# Fitting a minibinder to a bacterial carbonic anhydrase

How can a small helical protein grip a surface where nonpolar side chains lie among charges and exposed backbone? Covering nonpolar atoms is generally favorable, but polar groups stripped of water need new partners. That is the problem posed by this site of helices and loops on carbonic anhydrase 1 from Escherichia coli O157:H7.

Target sequence: MKEIIDGFLKFQREAFPKREALFKQLATQQSPRTLFISCSDSRLVPELVTQREPGDLFVIRNAGNIVPSYGPEPGGVSASVEYAVAALRVSDIVICGHSNCGAMTAIASCQCMDHMPAVSHWLRYADSARVVNEARPHSDLPSKAAAMVRENVIAQLANLQTHPSVRLALEEGRIALHGWVYDIESGSIAAFDGATRQFVPLAANPRVCAIPLRQPTAA

Starting binder, 83 residues: MSFEELRRKYGLDGQVNAMLNVIERVKPLDELTDKDKELIIKYQYRVIKRLLEMVKKFGASEEDFLKFLVRKSIEFFKEYLSQ

Computed backbone of the complex, before any changes:
């Protein structure tokens, strides 16, 4: 704990003063435009990867970058999604998976998780991805785990669309959805193209999205 | 809440279509193994159970939901088998 506390004292002394005007502005309001849903993995830092400041992202982090399908007893992730979409009125939602994901590797290797019943129950929200990934050929376990990461992002984009607040925002044409896979080794992002259903390099395809903003026209 | 209102408001067509479309995402129907079929059925059962709980929570007709589910399934397989 010493290093963490020393880091906080350094923040107060050195980093906070450099952004004092920003934090005074944020003291009574926030207006993030992006809901960023990523894994809790210590190697992925949303604001660092996106070069954003405090106030720019509304962030959800959990094991496996999971969004539960909407159900009769919504939990904390569902409540945070609703708040971001309905109250904060974000214009974009990003589901960001990553390479070497422990949760997706465990699923791909068919690891028994009976000793972690909460994790086991939580990862059932990736079942559609598991079904698809198990049926496809893979050359080795690293390739199977990488494919599981990509299929899981697709599954969480589908789960996200089961949420009433997200459905309404999509129908109103005011929100876009994005599926990303961050590669820890290279620092690159592969983005899901909803039109082709393929992952493409984000840097070469900066306009790609899973679901674009809809133009407000009569259908 | 009526079932038709719930269906529209929460996009049940899209949710059921996504559940059914998993079959096409796995591999061609004639290439599915018994293991593949078991995994698909378990997944689809869990989705149906969760949607039925939502129907109950909002006080919509369970019978209307089941009829809707049957109709969507017939539409899916008619289109899928005609390809």
């Amino acid at each position: 704990m010493k290093e963490i506390i020393d880091g906080f004292l350094k923040f107060q002394r050195e980093a906070f003063p450099k952004r004092e005007a920003l934090f005074k502005q944020l003291a009574t309001q926030q207006s993030p435009r992006t809901l960023f849903i990523s894994c809790s993995d210590s190697r992925l830092v949303p604001e660092l990867v996106t070069q954003r400041e405090p106030g720019d992202l509304f962030v959800i982090r959990n094991a496996g970058n999971i969004v539960p399908s909407y159900g009769p007893e919504p939990g904390g992730v569902s409540a945070s999604v609703e708040y971001a979409v309905a109250a904060l009125r974000v214009s974009d939602i990003v589901i960001c998976g990553h390479s070497n994901c422990g949760a997706m590797t465990a699923i791909a290797s068919c690891q028994c998780m009976d000793h972690m019943p909460a994790v086991s129950h939580w990862l059932r929200y990736a079942d559609s991805a598991r079904v698809v990934n198990e049926a496809r050929p893979h050359s080795d376990l690293p390739s199977k785990a990488a494919a599981m990461v990509r299929e899981n992002v697709i599954a969480q984009l589908a789960n996200l669309q089961t949420h009433p607040s997200v459905r309404l925002a999509l129908e109103e044409g005011r929100i876009a959805l994005h599926g990303w896979v961050y590669d820890i080794e290279s620092g690159s992002i592969a983005a899901f193209d909803g039109a082709t259903r393929q992952f493409v390099p984000l840097a070469a395809n900066p306009r790609v999205c899973a679901i674009p903003l809809r133009q407000p026209t009569a259908a | 809440m009526s079932f038709e209102e719930l269906r529209r408001k929460y996009g049940l067509d899209g949710q059921v279509n996504a559940m059914l479309n998993v079959i096409e995402r796995v591999k061609p129907l004639d290439e599915l193994t018994d293991k593949d079929k078991e995994l698909i059925i378990k997944y689809q059962y869990r989705v149906i159970k969760r949607l039925l709980e939502m129907v109950k929570k909002f006080g919509a007709s369970e019978e209307d939901f089941l009829k809707f589910l049957v109709r969507k399934s017939i539409e899916f397989f008619k289109e899928y088998l005609s390809q």

Every structure here, and every gain, loss or neutral result, is computed rather than measured. Each candidate mutates the working design, the best so far, and only improvements are carried forward. Target residues are identified as such; all others belong to the binder.

## K57W

Problem: What happens when tryptophan replaces Lys57 in helix 3?

Solution: The predicted effect is neutral. Lysine rests against target Pro72, whereas tryptophan cannot be placed reliably, leaving its contacts uncertain.

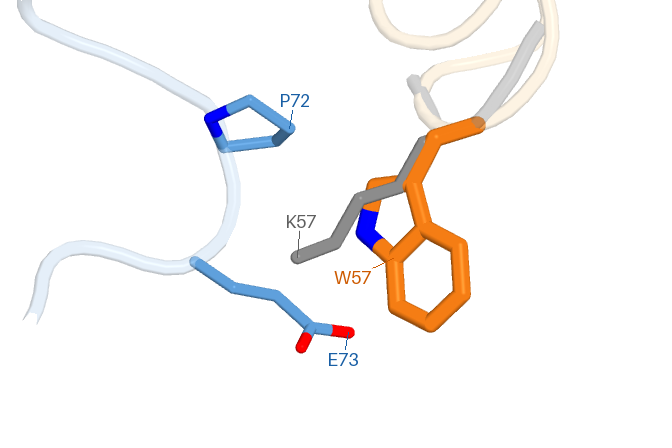
K57W near target Pro72 and Glu73, with the old binder overlaid on the new pose, the old side chain gray, the new one orange and target residues blue. Here and below, any dashes link polar atoms that lie close in one sampled model; the text counts only contacts that most of the models share.

## F58M

Problem: Does flexible methionine improve on Phe58 in helix 3?

Solution: The two are comparable in silico. Phenylalanine has no persistent target contact, and methionine only grazes target Pro72, probably covering too little surface to matter.

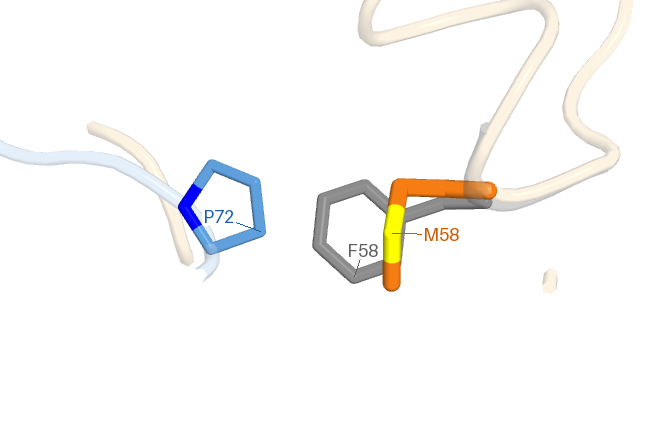
F58M beside target Pro72, with the old binder superimposed on the new pose.

## M54Y

Problem: How does tyrosine fare in place of Met54 in helix 3?

Solution: The prediction hardly moves. A glancing contact with target Tyr70 becomes fuller packing, but Tyr43 loses contact with target Asp127, so gains and losses may cancel.

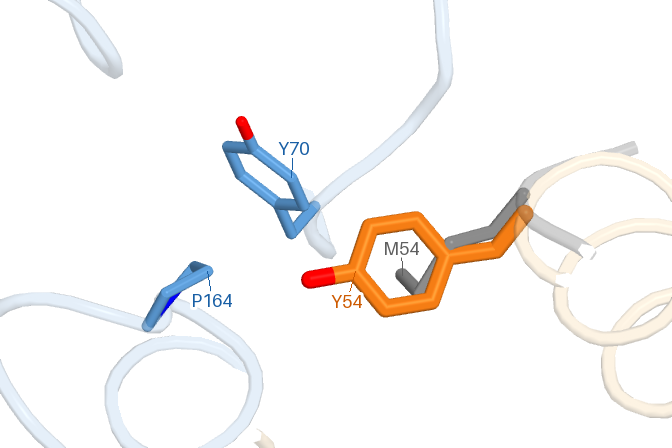
M54Y with target Tyr70 and Pro164.

## K57R

Problem: Arginine preserves the charge of Lys57 in helix 3. Does the exchange matter?

Solution: The candidate ties with the working design in silico, so lysine stays. Arginine retains the contact with target Pro72, hydrogen-bonds to its backbone and forms a salt bridge with target Glu73. These additions may merely repay the cost of displacing water.

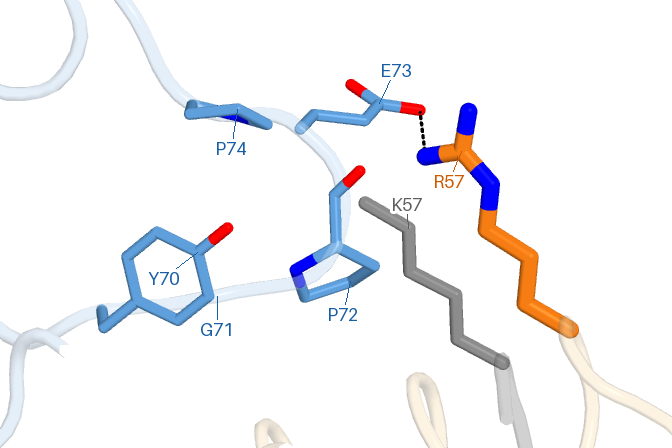
K57R alongside target Tyr70, Gly71, Pro72, Glu73 and Pro74.

## G11N

Problem: What follows from replacing Gly11, in the loop after helix 1, with asparagine?

Solution: The predicted effect is positive, and G11N enters the working design. Glycine only skims target Arg167. Asparagine lies against target Thr162 and hydrogen-bonds to the backbone of target Gln161 and Thr162. Its amide can both donate and accept hydrogen bonds, which plausibly helps anchor the loop. Elsewhere, Lys35 gains a salt bridge with target Glu134.

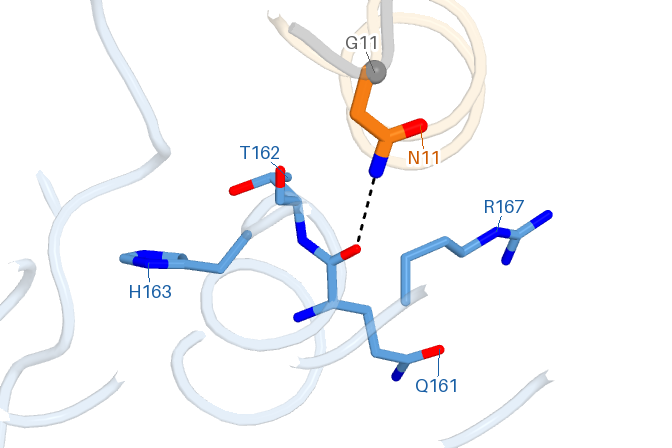
G11N with target Gln161, Thr162, His163 and Arg167, the old binder overlaid on the new pose.

## L39R

Problem: Is charged arginine preferable to Leu39 in helix 3?

Solution: The computed outcome is essentially unchanged. Leucine contacts target Val131 and Glu134. Arginine forms a salt bridge with that glutamate, but leaves the valine and approaches the positive target Arg130, which may offset the attraction.

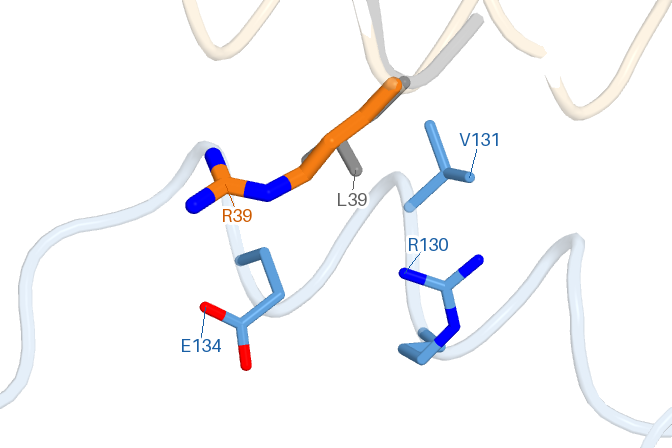
L39R near target Arg130, Val131 and Glu134.

## V26F

Problem: Val26 sits in the loop between helices 2 and 3. What does phenylalanine do here?

Solution: It underperforms by a large margin in silico. Valine nestles against target Val132, while phenylalanine finds no dependable placement. The rigid ring may be too bulky, though the uncertain geometry makes that a guess.

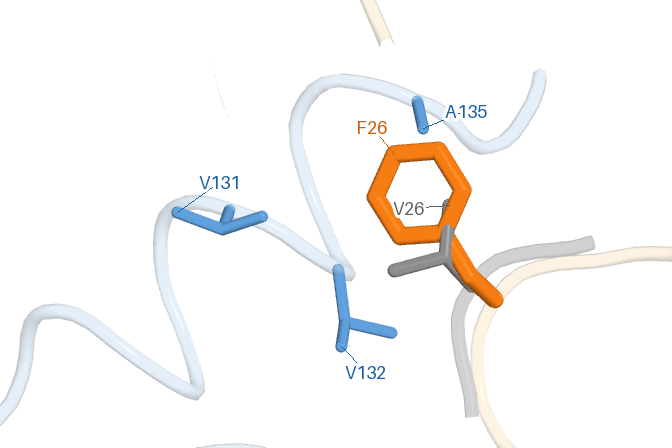
V26F with target Val131, Val132 and Ala135.

## Y10M

Problem: What is the effect of exchanging Tyr10 in helix 1 for methionine?

Solution: Little change is predicted. Tyrosine spans target Tyr70, Gly71 and Pro72, whereas methionine keeps only the first. New hydrogen bonds from Arg8 and Asn11 to target Arg167 may compensate.

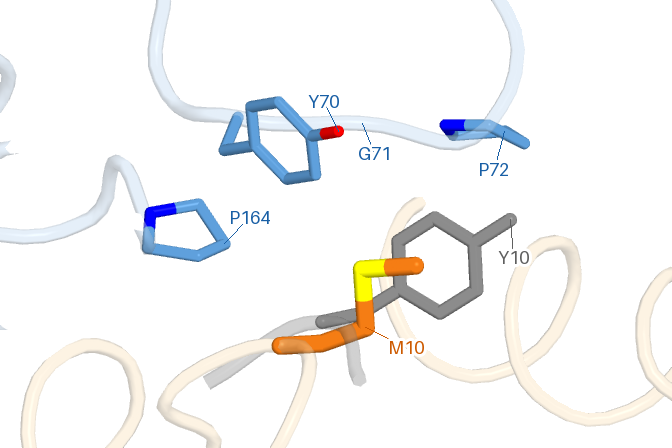
Y10M beside target Tyr70, Gly71, Pro72 and Pro164.

## Y45E

Problem: Does a negative charge in place of Tyr45 in helix 3 make a difference?

Solution: The mutation is neutral in silico. Neither tyrosine nor glutamate engages the target consistently, which probably explains the tolerance.

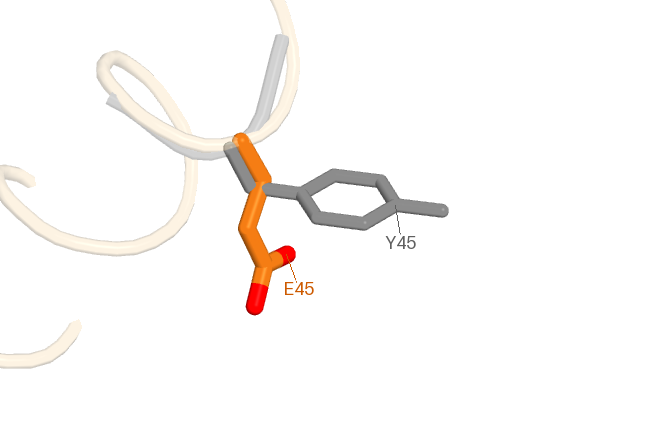
Y45E, with no target residue near enough to show.

## D36W

Problem: How does the design respond when Asp36 in helix 3 becomes tryptophan?

Solution: Predicted performance holds level. Both residues lean on target Ala135, so the much larger ring apparently finds no additional partner.

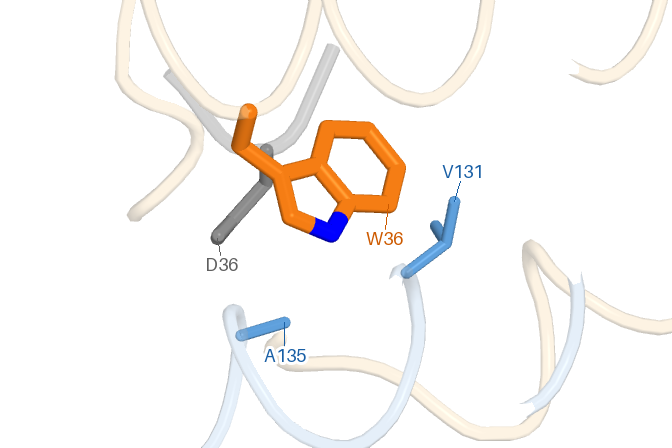
D36W with target Val131 and Ala135.

## V26L

Problem: What if leucine replaces the loop residue Val26?

Solution: The predicted effect is negligible. Leucine preserves valine's contact with target Val132. Taken with V26F, this suggests room for a slightly longer aliphatic chain, but not for a phenyl ring.

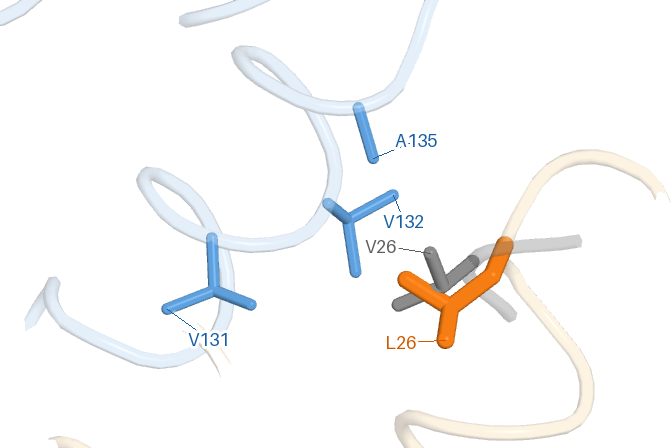
V26L near target Val131, Val132 and Ala135.

## Y43T

Problem: Threonine, like tyrosine, carries a hydroxyl. How does it compare with Tyr43 in helix 3?

Solution: This candidate underperforms in silico. Tyrosine covers target Asp127, Ser128 and Val131, while threonine misses the serine. The broad ring probably fits this helical surface better, although contacts lost by Tyr10 and Asn11 could also contribute.

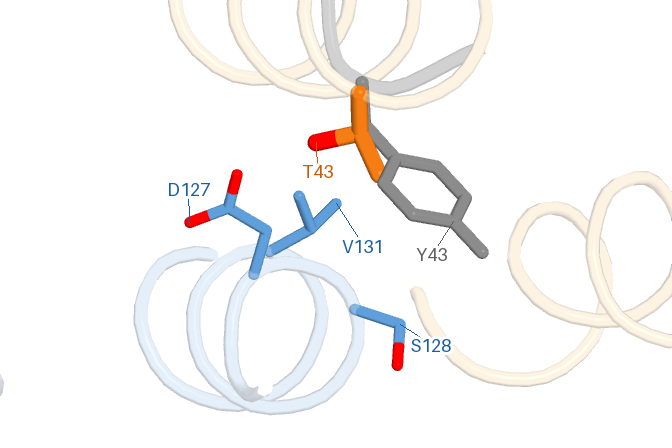
Y43T against target Asp127, Ser128 and Val131.

## Q15H

Problem: What comes of substituting histidine for Gln15 in helix 2?

Solution: Histidine outperforms glutamine in silico, and Q15H joins G11N in the working design. Both residues contact target Thr162 and hydrogen-bond to the backbone of target Tyr70. Histidine also settles against target Ser69 and Tyr70, so its flat, polar ring seems to add packing without sacrificing the hydrogen bond.

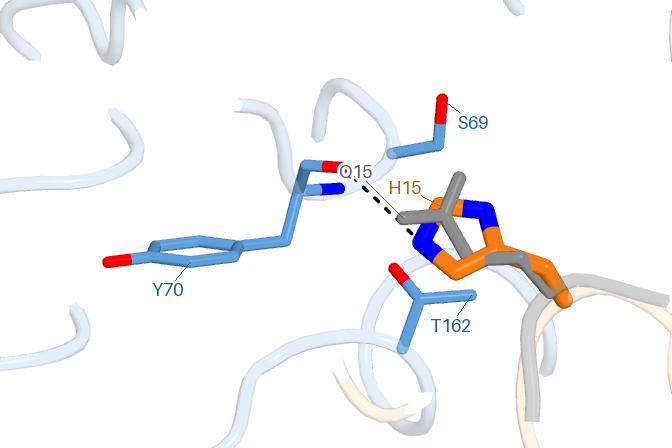
Q15H among target Ser69, Tyr70 and Thr162.

## L39R with His15 present

Problem: With Q15H in place, how does arginine compare with Leu39 in helix 3?

Solution: Again the predicted effect is neutral. Either side chain touches target Glu134, and this time arginine makes no salt bridge, so its charge has no evident use.

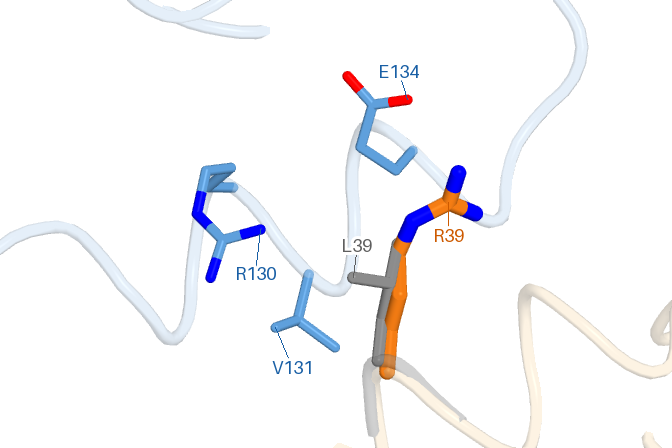
L39R beside target Arg130, Val131 and Glu134.

## R25L

Problem: What results when nonpolar leucine replaces Arg25 in helix 2?

Solution: The predicted effect is strongly negative. Leucine keeps the backbone hydrogen bond to target Arg136 and the contact with target Ile154. It loses arginine's packing against target Val132 and salt bridge with target Glu151. Reach and charge pairing appear to outweigh any relief from repulsion by target Arg136.

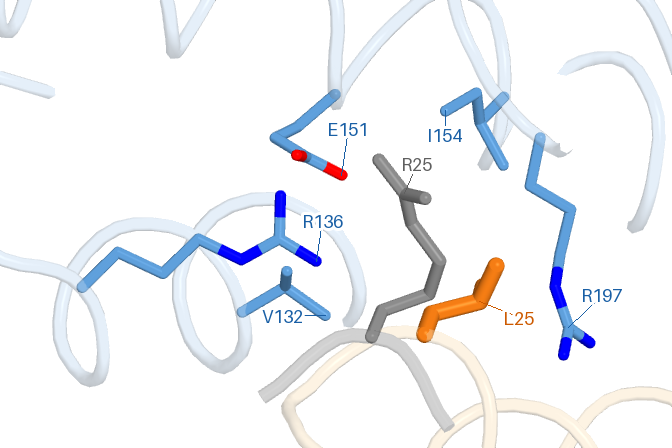
R25L with target Val132, Arg136, Glu151, Ile154 and Arg197.

## A18W

Problem: Ala18 in helix 2 becomes tryptophan. Which way does the prediction go?

Solution: The candidate underperforms severely in silico. Alanine just brushes target Ala158, whereas tryptophan presses against target Ile154 and Ala158. Meanwhile, Tyr10 leaves target Gly71 and Pro72, and Asn11 loses its packing against target Thr162. The added bulk may pry other parts of the interface out of position.

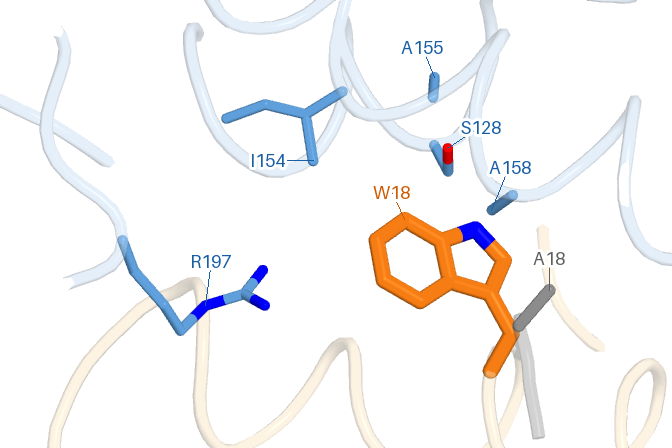
A18W near target Ser128, Ile154, Ala155, Ala158 and Arg197.

## D36Y

Problem: How does tyrosine perform in place of Asp36 in helix 3?

Solution: Its predicted effect is negative. Tyrosine retains the contact with target Ala135 and adds packing against target Glu134, plus a hydrogen bond to its backbone. However, Asn11 loses its hydrogen bond to target Arg167, and His15 its packing against target Tyr70. Those distant losses may be responsible. Size alone is a poor explanation, since tryptophan is tolerated in the earlier working design.

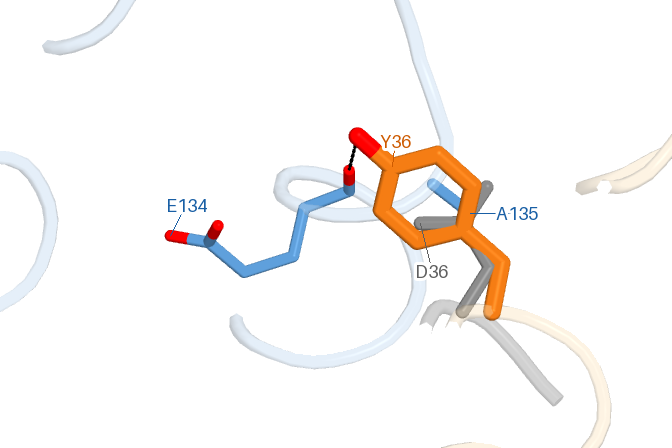
D36Y with target Glu134 and Ala135.

## K57R with Asn11 and His15 present

Problem: In this working design, what does arginine do in place of Lys57 in helix 3?

Solution: It slightly outperforms lysine in silico, and K57R is kept. Both form a salt bridge with target Glu73, but arginine also lies against target Pro72. That may help, yet arginine makes these contacts in the earlier, neutral candidate too, so they do not explain the difference.

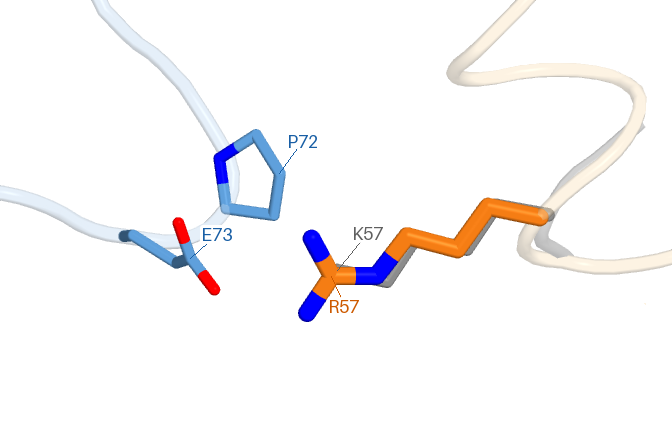
K57R beside target Pro72 and Glu73.

## K9N

Problem: Does it matter if uncharged asparagine replaces Lys9 in helix 1?

Solution: No appreciable effect is predicted, and lysine remains. Both residues make only marginal contact with target Tyr70 and Pro164, suggesting a peripheral position.

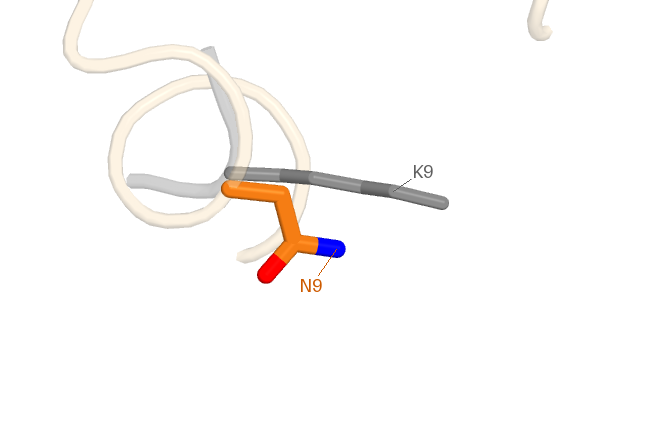
K9N, with no target residue close enough to appear.

## G11N+Q15H+K57R

The best design overall carries these three mutations and far outperforms the starting binder in silico. Its interface is predicted with moderate confidence.

Final sequence: MSFEELRRKYNLDGHVNAMLNVIERVKPLDELTDKDKELIIKYQYRVIKRLLEMVKRFGASEEDFLKFLVRKSIEFFKEYLSQ

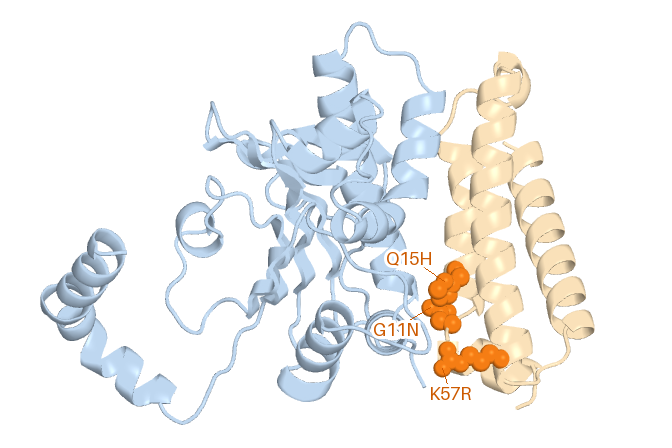
The final complex, with the target pale blue, the binder pale orange and the G11N+Q15H+K57R side chains as orange spheres.

## What this target wants from a binder

The predictions favor compact polar side chains that combine packing with hydrogen bonds to the target's backbone: Asn11 at target Gln161 and Thr162, and His15 at target Ser69 and Tyr70. They also favor long, positive side chains opposite glutamates. Arg25, paired with target Glu151, appears especially important, while the preference for Arg57 near target Glu73 is slight and depends on context.

Along the target helix spanning Asp127 to Ala135, the models prefer a broad aromatic ring at binder position 43 and a modest aliphatic side chain, valine or leucine, at binder position 26.

The mutations to avoid, by these predictions, are tryptophan at 18, leucine at 25, phenylalanine at 26, tyrosine at 36 and threonine at 43. Extra local contact does not ensure a predicted gain, particularly when contacts elsewhere give way.